Student: A proline just after two consecutive glycines stands out at this site on monooxygenase AacuO from Aspergillus aculeatus, the target of our nanobody binder.

The target sequence is MTAPASTQAATLKRFISAWEKWDAQEWISTFSDDFQQVTLPHSLSVPVRTRKEVEIVLPALVATVKSYQLQIHHVIHDPDNNKAVVYAASTGKLPWGDWNLEYAAFLTFTDDGGKVARLEEMLDTAFLQDFGPKFGKYLEENGGPVAVAAGGKQDLRSEA

The starting binder is DVQLVESGGGLVQAGGSLRLSCAASGFTLSKYHMYWGRQAPGKGREWVSGISKNSGIIAYASSVKGRFTISRDNAKNTLYLQMNNLKPEDTALYYCARIAFEKVNYRIYWGQGTQVTVSS

Predicted structure:
């Protein structure tokens, strides 16, 4: 069963708007409860992230990448199959260098079209293999993802 | 055999206080970043507070800052959440978590949770 194309288009617009704003909570608000994030290509063997894991990672990522700018090249909407694809690139600044990533983001909408149930991102393998360990190290050195998301990276909150 | 067991929940009137405990077994609590989260009925999960493995970094959600205090007692291998000036909107199942980033994945261990109910 598929939702009306206009319902899916409204959801897609909200998803893209939150992504462009670089706003984790607004972006997560477009995800269904059973949301899954898949990293492609499959040869990277990155496990699927559940909504619980995305709720940890995405706010930390948003807090880490400054001066984020998204450039959308193409949007393709296939409403009969509850699918859309966004081909885009983004730039920004990391504490250790530059964020520069290119993606094809494959979206699957919920049956009612009101949420995104699945996001499959085909992305730059070389960038991910360099970024992943550095991001993990940064999070560990700055109190973990929840602390980084709250803006408390090198905040030495010794009052505890 | 990593286990996290929460306790200290209950019914309390608005403006009251509770202290939640999270007893950890199967690992040394001080070596990990630890977190408290909550889930209200019919709502999504939200993170409440986190404490770094060295306790040098502590973070709170804006909704609880100034009212809640996270701490740990390494001798007892126990994480705490002191909750003061409780409000009806704090009503939720509260759970602790150990979250560690490994390569490109997180590994998450959850407790079963303890219910906090705040009456008006």
């Amino acid at each position: 069963m598929t939702a009306p194309a206009s319902t899916q288009a409204a959801t897609l617009k909200r998803f893209i708007s939150a992504w462009e704003k670089w706003d984790a909570q607004e972006w997560i608000s477009t995800f269904s409860d059973d949301f899954q994030q898949v990293t492609l290509p499959h040869s990277l063997s990155v496990p699927v992230r559940t909504r619980k894991e995305v709720e940890i990672v995405l706010p930390a990522l948003v807090a880490t990448v400054k001066s984020y700018q998204l450039q959308i090249h193409h949007v393709i909407h296939d409403p009969d199959n509850n699918k859309a694809v966004v081909y885009a690139a983004s730039t920004g600044k990391l504490p250790w260098g530059d964020w520069n990533l290119e993606y094809a983001a494959f979206l699957t909408f919920t049956d009612d079209g009101g949420k995104v149930a699945r996001l499959e991102e085909m992305l730059d393998t070389a960038f991910l293999q360099d970024f992943g360990p550095k991001f993990g190290k940064y999070l560990e050195e700055n109190g973990g993802p929840v602390a980084v998301a709250a803006g408390g990276k090198q905040d030495l909150r010794s009052e505890a | 055999d990593v286990q996290l067991v929460e306790s200290g929940g209950g019914l309390v009137q608005a403006g009251g206080s509770l202290r939640l405990s999270c007893a950890a077994s199967g690992f040394t609590l001080s070596k990990y970043h630890m977190y408290w989260g909550r889930q209200a009925p019919g709502k999504g999960r939200e993170w409440v507070s986190g404490i770094s493995k060295n306790s040098g970094i502590i973070a709170y959600a804006s909704s609880v800052k100034g009212r809640f205090t996270i701490s740990r007692d390494n001798a007892k291998n126990t994480l705490y959440l002191q909750m003061n000036n409780l409000k009806p909107e704090d009503t939720a199942l509260y759970y602790c978590a150990r979250i560690a980033f490994e390569k490109v994945n997180y590994r998450i261990y959850w407790g079963q949770g303890t219910q906090v109910t705040v009456s008006s």

Tutor: Every structure and binding change here is a computed prediction, not an observation. Each candidate is compared with the parent sequence, meaning the best design so far.

Student: Do K53R, I58T, K103G and I108L leave the target bound more firmly than the starting binder does?

Tutor: No, about as firmly, by prediction. Neither binder settles into a reliable pose, so there are no contacts to interpret. The parent sequence stays.

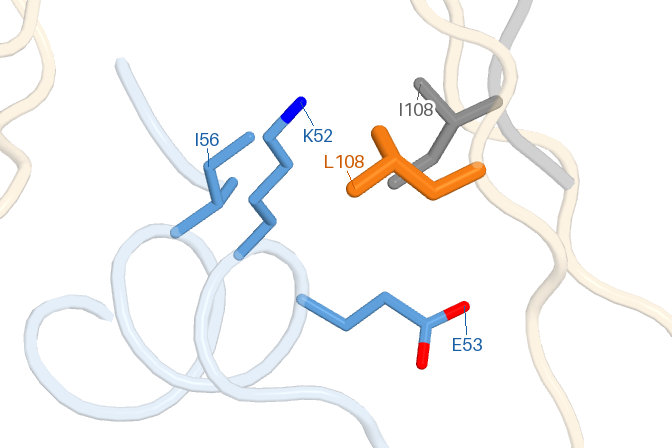
I108L near target Lys52, Glu53 and Ile56, with the old side chain gray, the new one orange and target residues blue. Throughout, dashed lines are the polar contacts of just the one model drawn; only those that persist from model to model count as bonds in the text.

Student: Does the candidate with I58T, V104W, Y106F and I108L lose or gain affinity?

Tutor: It gains predicted affinity and becomes the parent sequence. A credible pose now appears. In the binder's CDR3 loop, Trp104 lies against target Gly132 and Pro133, while Phe106 and Leu108 both meet target Glu53 and Ile56. Binder Phe106 also reaches target Val57, and binder Thr58 grazes target Asp155. Broader nonpolar surfaces plausibly suit these helices, though no edit is isolated.

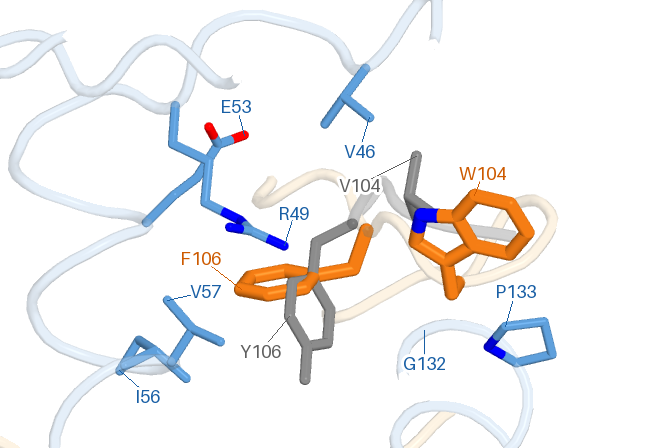
Y106F and V104W with target Glu53, Ile56, Val57, Gly132 and Pro133.

Student: What do G56W, N105E, F106R and L108K do to binding?

Tutor: They greatly weaken predicted binding, leave no reliable pose and are dropped. Binder Gly56 and Asn105 only brush the target in the parent sequence, but Phe106 and Leu108 rest on target Ile56. Putting charges against that nonpolar side chain may be costly.

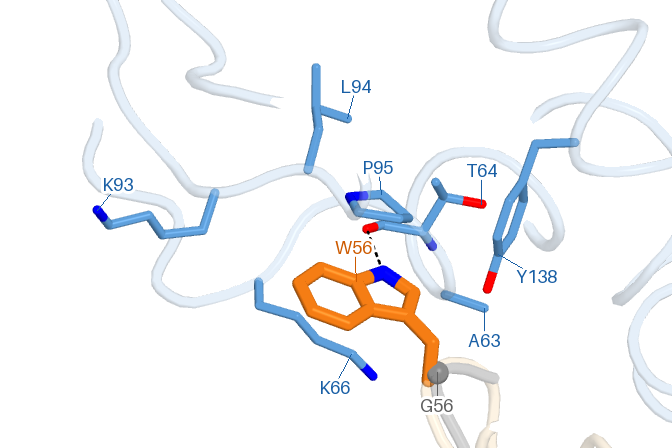
G56W, with the old binder laid onto the new pose, near target Thr64, Lys66, Pro95 and Tyr138.

Student: How do H33Y, S52N, G56D and K103G look for binding?

Tutor: Very promising: modelled binding improves greatly, and all four carry forward. Binder Tyr33 stays on target Gly143 and Gly144, though it lacks histidine's hydrogen bond to target Glu140. Glycines expose backbone, which may suit the broader ring. Binder Asn52 keeps serine's contact with target Gly143, binder Asp56 has no lasting partner, and binder Gly103 skims the helix around target Phe135, where lysine made no steady contact.

Elsewhere, binder Ala59 gains target Val146, and binder Trp104 gains packing and a backbone hydrogen bond with target Arg49 while leaving target Gly132. The new glycine might let CDR3 settle differently, but credit belongs to the group.

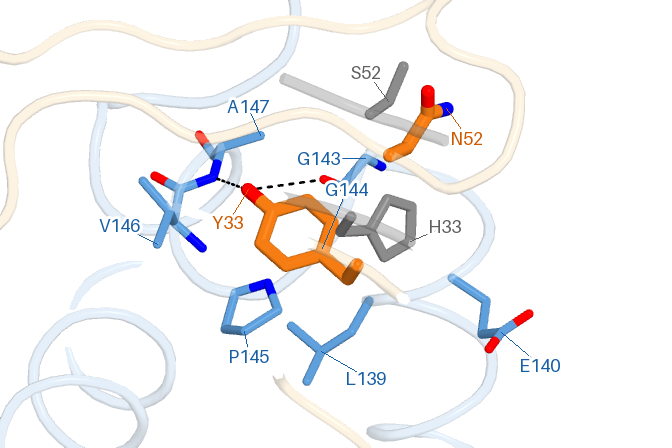
H33Y and S52N with target Glu140, Gly143, Gly144 and Pro145.

Student: For T58Y with N105S, in which direction does binding move?

Tutor: Neither way appreciably, as computed, so the parent sequence stays. Binder Tyr58 rests on target Leu156, which threonine only grazes, while binder Ser105 loosens asparagine's contact with target Pro47. The gain and loss may cancel.

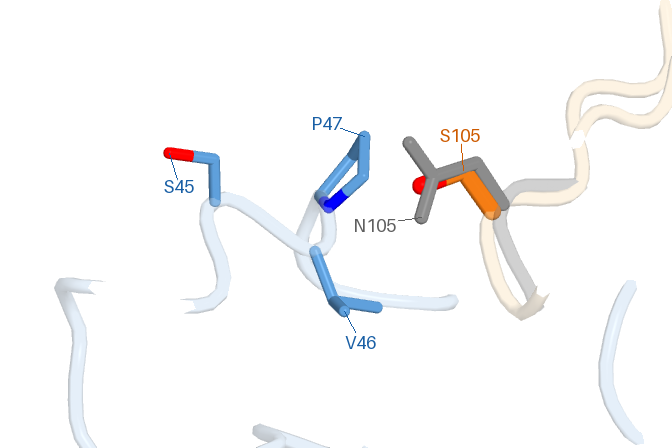
N105S beside target Ser45, Val46 and Pro47.

Student: Is the target held more firmly with Y33V, T58I, N105Y and F106I?

Tutor: No, far less firmly in the prediction, and the candidate is discarded. It has no dependable pose. The edits remove the binder's Tyr33 ring from the target's glycine pair and its Phe106 ring from target Val57, Phe135, Leu139 and Pro145. Smaller, branched side chains may cover those surfaces poorly.

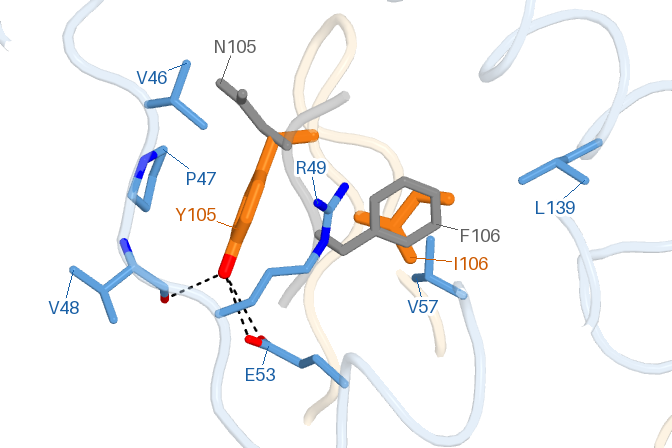
F106I and N105Y with target Pro47, Arg49, Val57 and Leu139.

Student: Is affinity lost or gained with Y33H, K53H, I99V and N105I?

Tutor: Much predicted affinity is lost, along with any reliable pose, so none is kept. In the parent sequence, binder Lys53 forms a salt bridge with target Glu140, which mostly neutral histidine is unlikely to preserve. The other edits disturb residues resting on the target's glycine pair, Pro145 and Pro47, so the cause is unresolved.

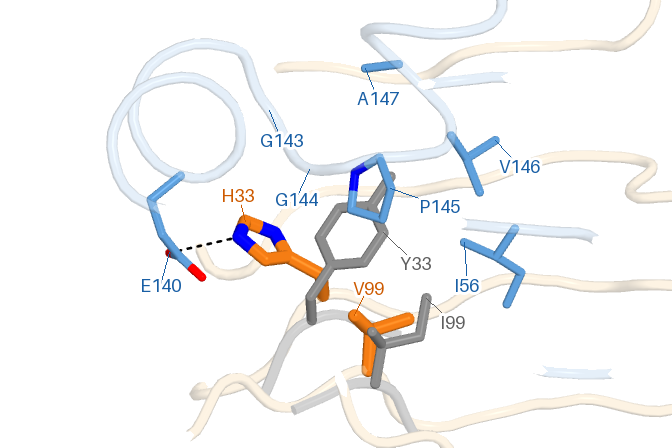
Y33H and I99V with target Glu140, Gly143, Gly144 and Pro145.

Student: What happens to binding with N52Y, T58N, F101Y and W104F?

Tutor: It weakens sharply in the model, the pose becomes uncertain, and the parent sequence stands. There, binder Trp104 sits among target Val46, Val57, Leu61, Leu128, Phe131 and Phe135, a nonpolar pocket that phenylalanine may underfill. Extra bulk at binder position 52, against target Gly143, or a hydroxyl at binder position 101, beside target Leu139, could also hurt.

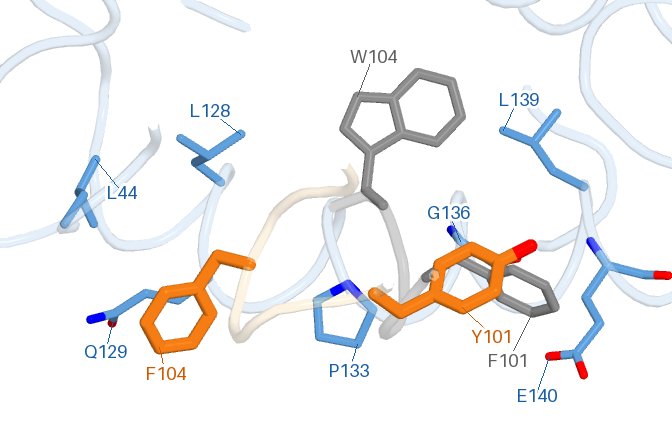
W104F and F101Y, with the old binder laid onto the new pose, near target Leu128, Gly136, Leu139 and Glu140.

Student: How does S30G with K53R look?

Tutor: Probably poor: predicted binding seems to deteriorate, and the pair is dropped. Binder position 30 makes no lasting contact either way, and binder Arg53 keeps the salt bridge to target Glu140. Binder Arg45 loses packing against target Glu55, but hydrogen bonds appear elsewhere, so the contacts offer no clear explanation.

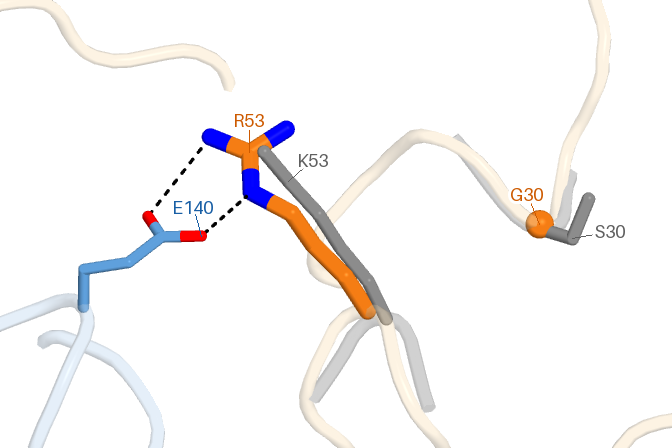
K53R and S30G with target Glu140.

Student: Which way does binding go with F106L and R107H?

Tutor: Downward: computed binding deteriorates, so neither is kept. Binder Leu106 retains target Val57 but loses Phe135, Leu139 and Pro145, suggesting that it cannot span these helices as phenylalanine does. Binder His107 meets target Pro47 more fully than arginine does, but binder Arg45 loses its salt bridge to target Glu55.

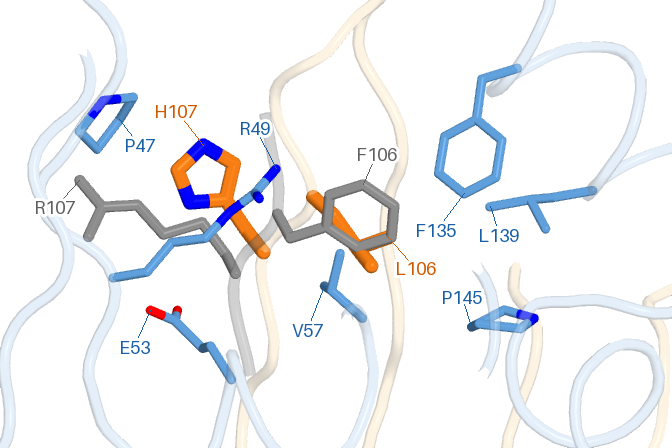
F106L and R107H with target Pro47, Val57, Phe135, Leu139 and Pro145.

Student: Do K31N and I99L give a firmer hold than the parent sequence?

Tutor: Yes, slightly firmer by prediction, and both carry forward. Binder position 31 has no steady partner before or after, and binder Leu99 rests on target Pro145 as isoleucine does. The contacts don't explain this small gain.

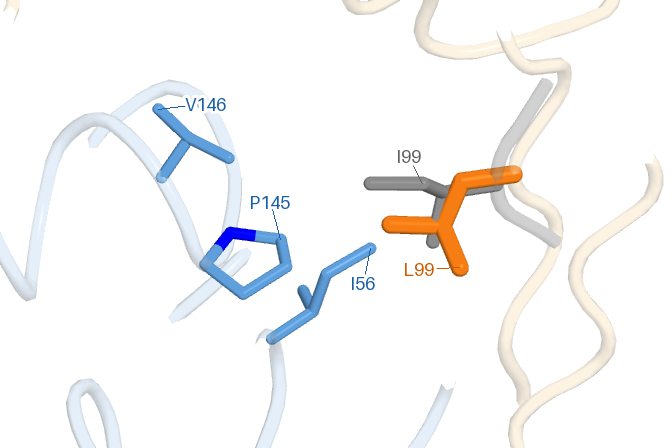
I99L with target Ile56, Pro145 and Val146.

Student: Does the candidate with Y33H, N52S, A100S and W104F gain or lose affinity?

Tutor: It loses a great deal of predicted affinity and is set aside. Binder Phe104 keeps the backbone hydrogen bond to target Arg49, but lacks tryptophan's hydrogen bond to target Thr39 and its packing against target Val46, Leu61 and Phe135. That again suggests an underfilled pocket. Binder Ser52 only brushes target Gly143, and binder Ser100 has no steady contact. Binder His33 adds hydrogen bonds to target Glu140 and Gly143, evidently without compensating.

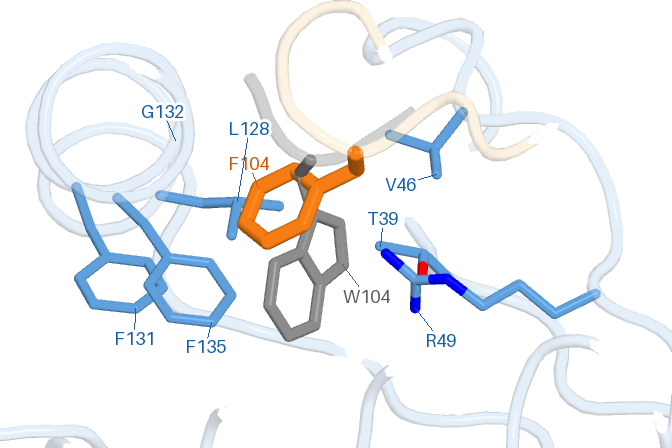
W104F with target Thr39, Val46, Arg49, Leu128, Phe131 and Phe135.

Student: What is the effect of Y33I, A100S, F101L and F106P?

Tutor: They greatly weaken modelled binding and are dropped. The pose shifts as three rings go. Binder Ile33 merely grazes the target's glycine pair, binder Leu101 loses target Gly136 and Pro145, and binder Pro106 loses target Phe135 and Leu139. Proline may also constrain the loop awkwardly.

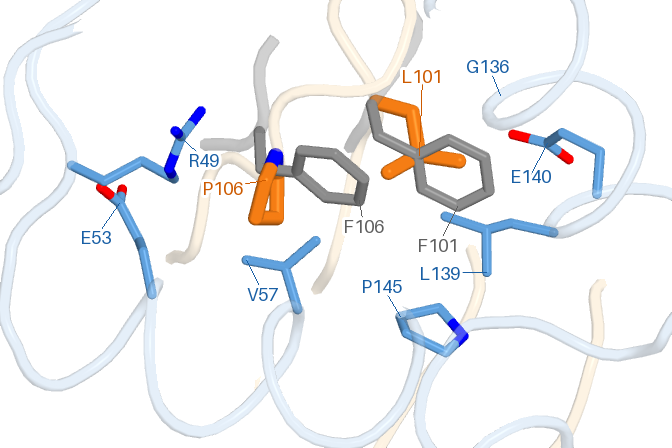
F106P and F101L with target Glu53, Val57, Gly136, Leu139 and Pro145.

Student: How do N52S and F106Y look for binding?

Tutor: Very poor: predicted binding falls steeply, and the parent sequence stays. Binder Ser52 still meets target Gly143, but binder Tyr106 trades target Phe135 and Leu139 for Arg49, and binder Trp104 loses its hydrogen bond to target Thr39. The added hydroxyl may be unwelcome in that nonpolar patch, though N52S could contribute.

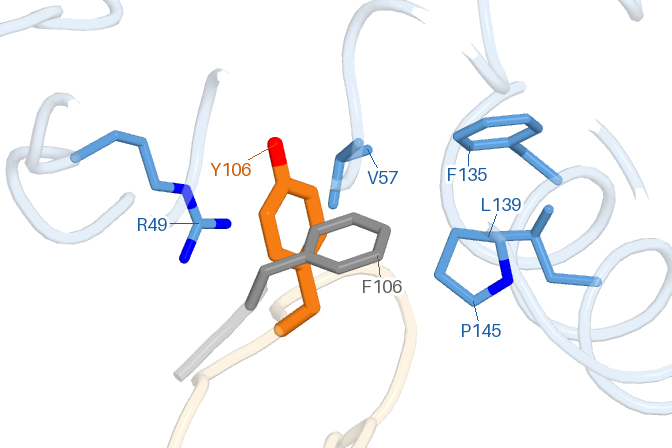
F106Y with target Arg49, Val57, Phe135, Leu139 and Pro145.

Student: Which design is best overall?

Tutor: The one carrying K31N, H33Y, S52N, G56D, I58T, I99L, K103G, V104W, Y106F and I108L. It is predicted to bind far better than the start, with moderate confidence in its interface.

Its sequence is DVQLVESGGGLVQAGGSLRLSCAASGFTLSNYYMYWGRQAPGKGREWVSGINKNSDITAYASSVKGRFTISRDNAKNTLYLQMNNLKPEDTALYYCARLAFEGWNFRLYWGQGTQVTVSS

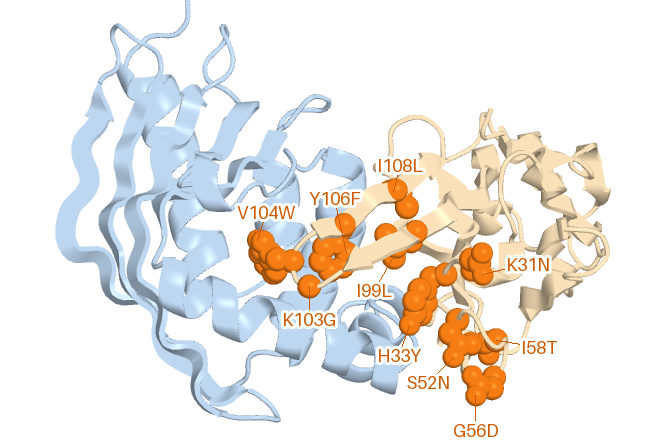
The whole final complex, with the target pale blue, the binder pale orange and side chains that differ from the start as orange spheres.

Student: What does this target want from a binder?

Tutor: The predictions favor an aromatic, largely nonpolar CDR3. Binder Trp104 fills the pocket around target Leu61, Leu128 and Phe131 while hydrogen bonding to target Thr39 and Arg49. Binder Phe106 spans target Val57, Phe135 and Leu139. Binder Phe101 and Leu99 cover target Pro145, and binder Leu108 lies along target Lys52, Glu53 and Ile56.

Around that core, they favor binder Tyr33 and Asn52 at the target's glycine pair, supported by the binder's framework: Arg45 pairs with target Glu55, and Trp47 rests on target Val146. They disfavor shrinking the binder's rings at 33, 101, 104 and 106, or adding a charge or hydroxyl at 106. Because every candidate combines edits, each preference remains an inference.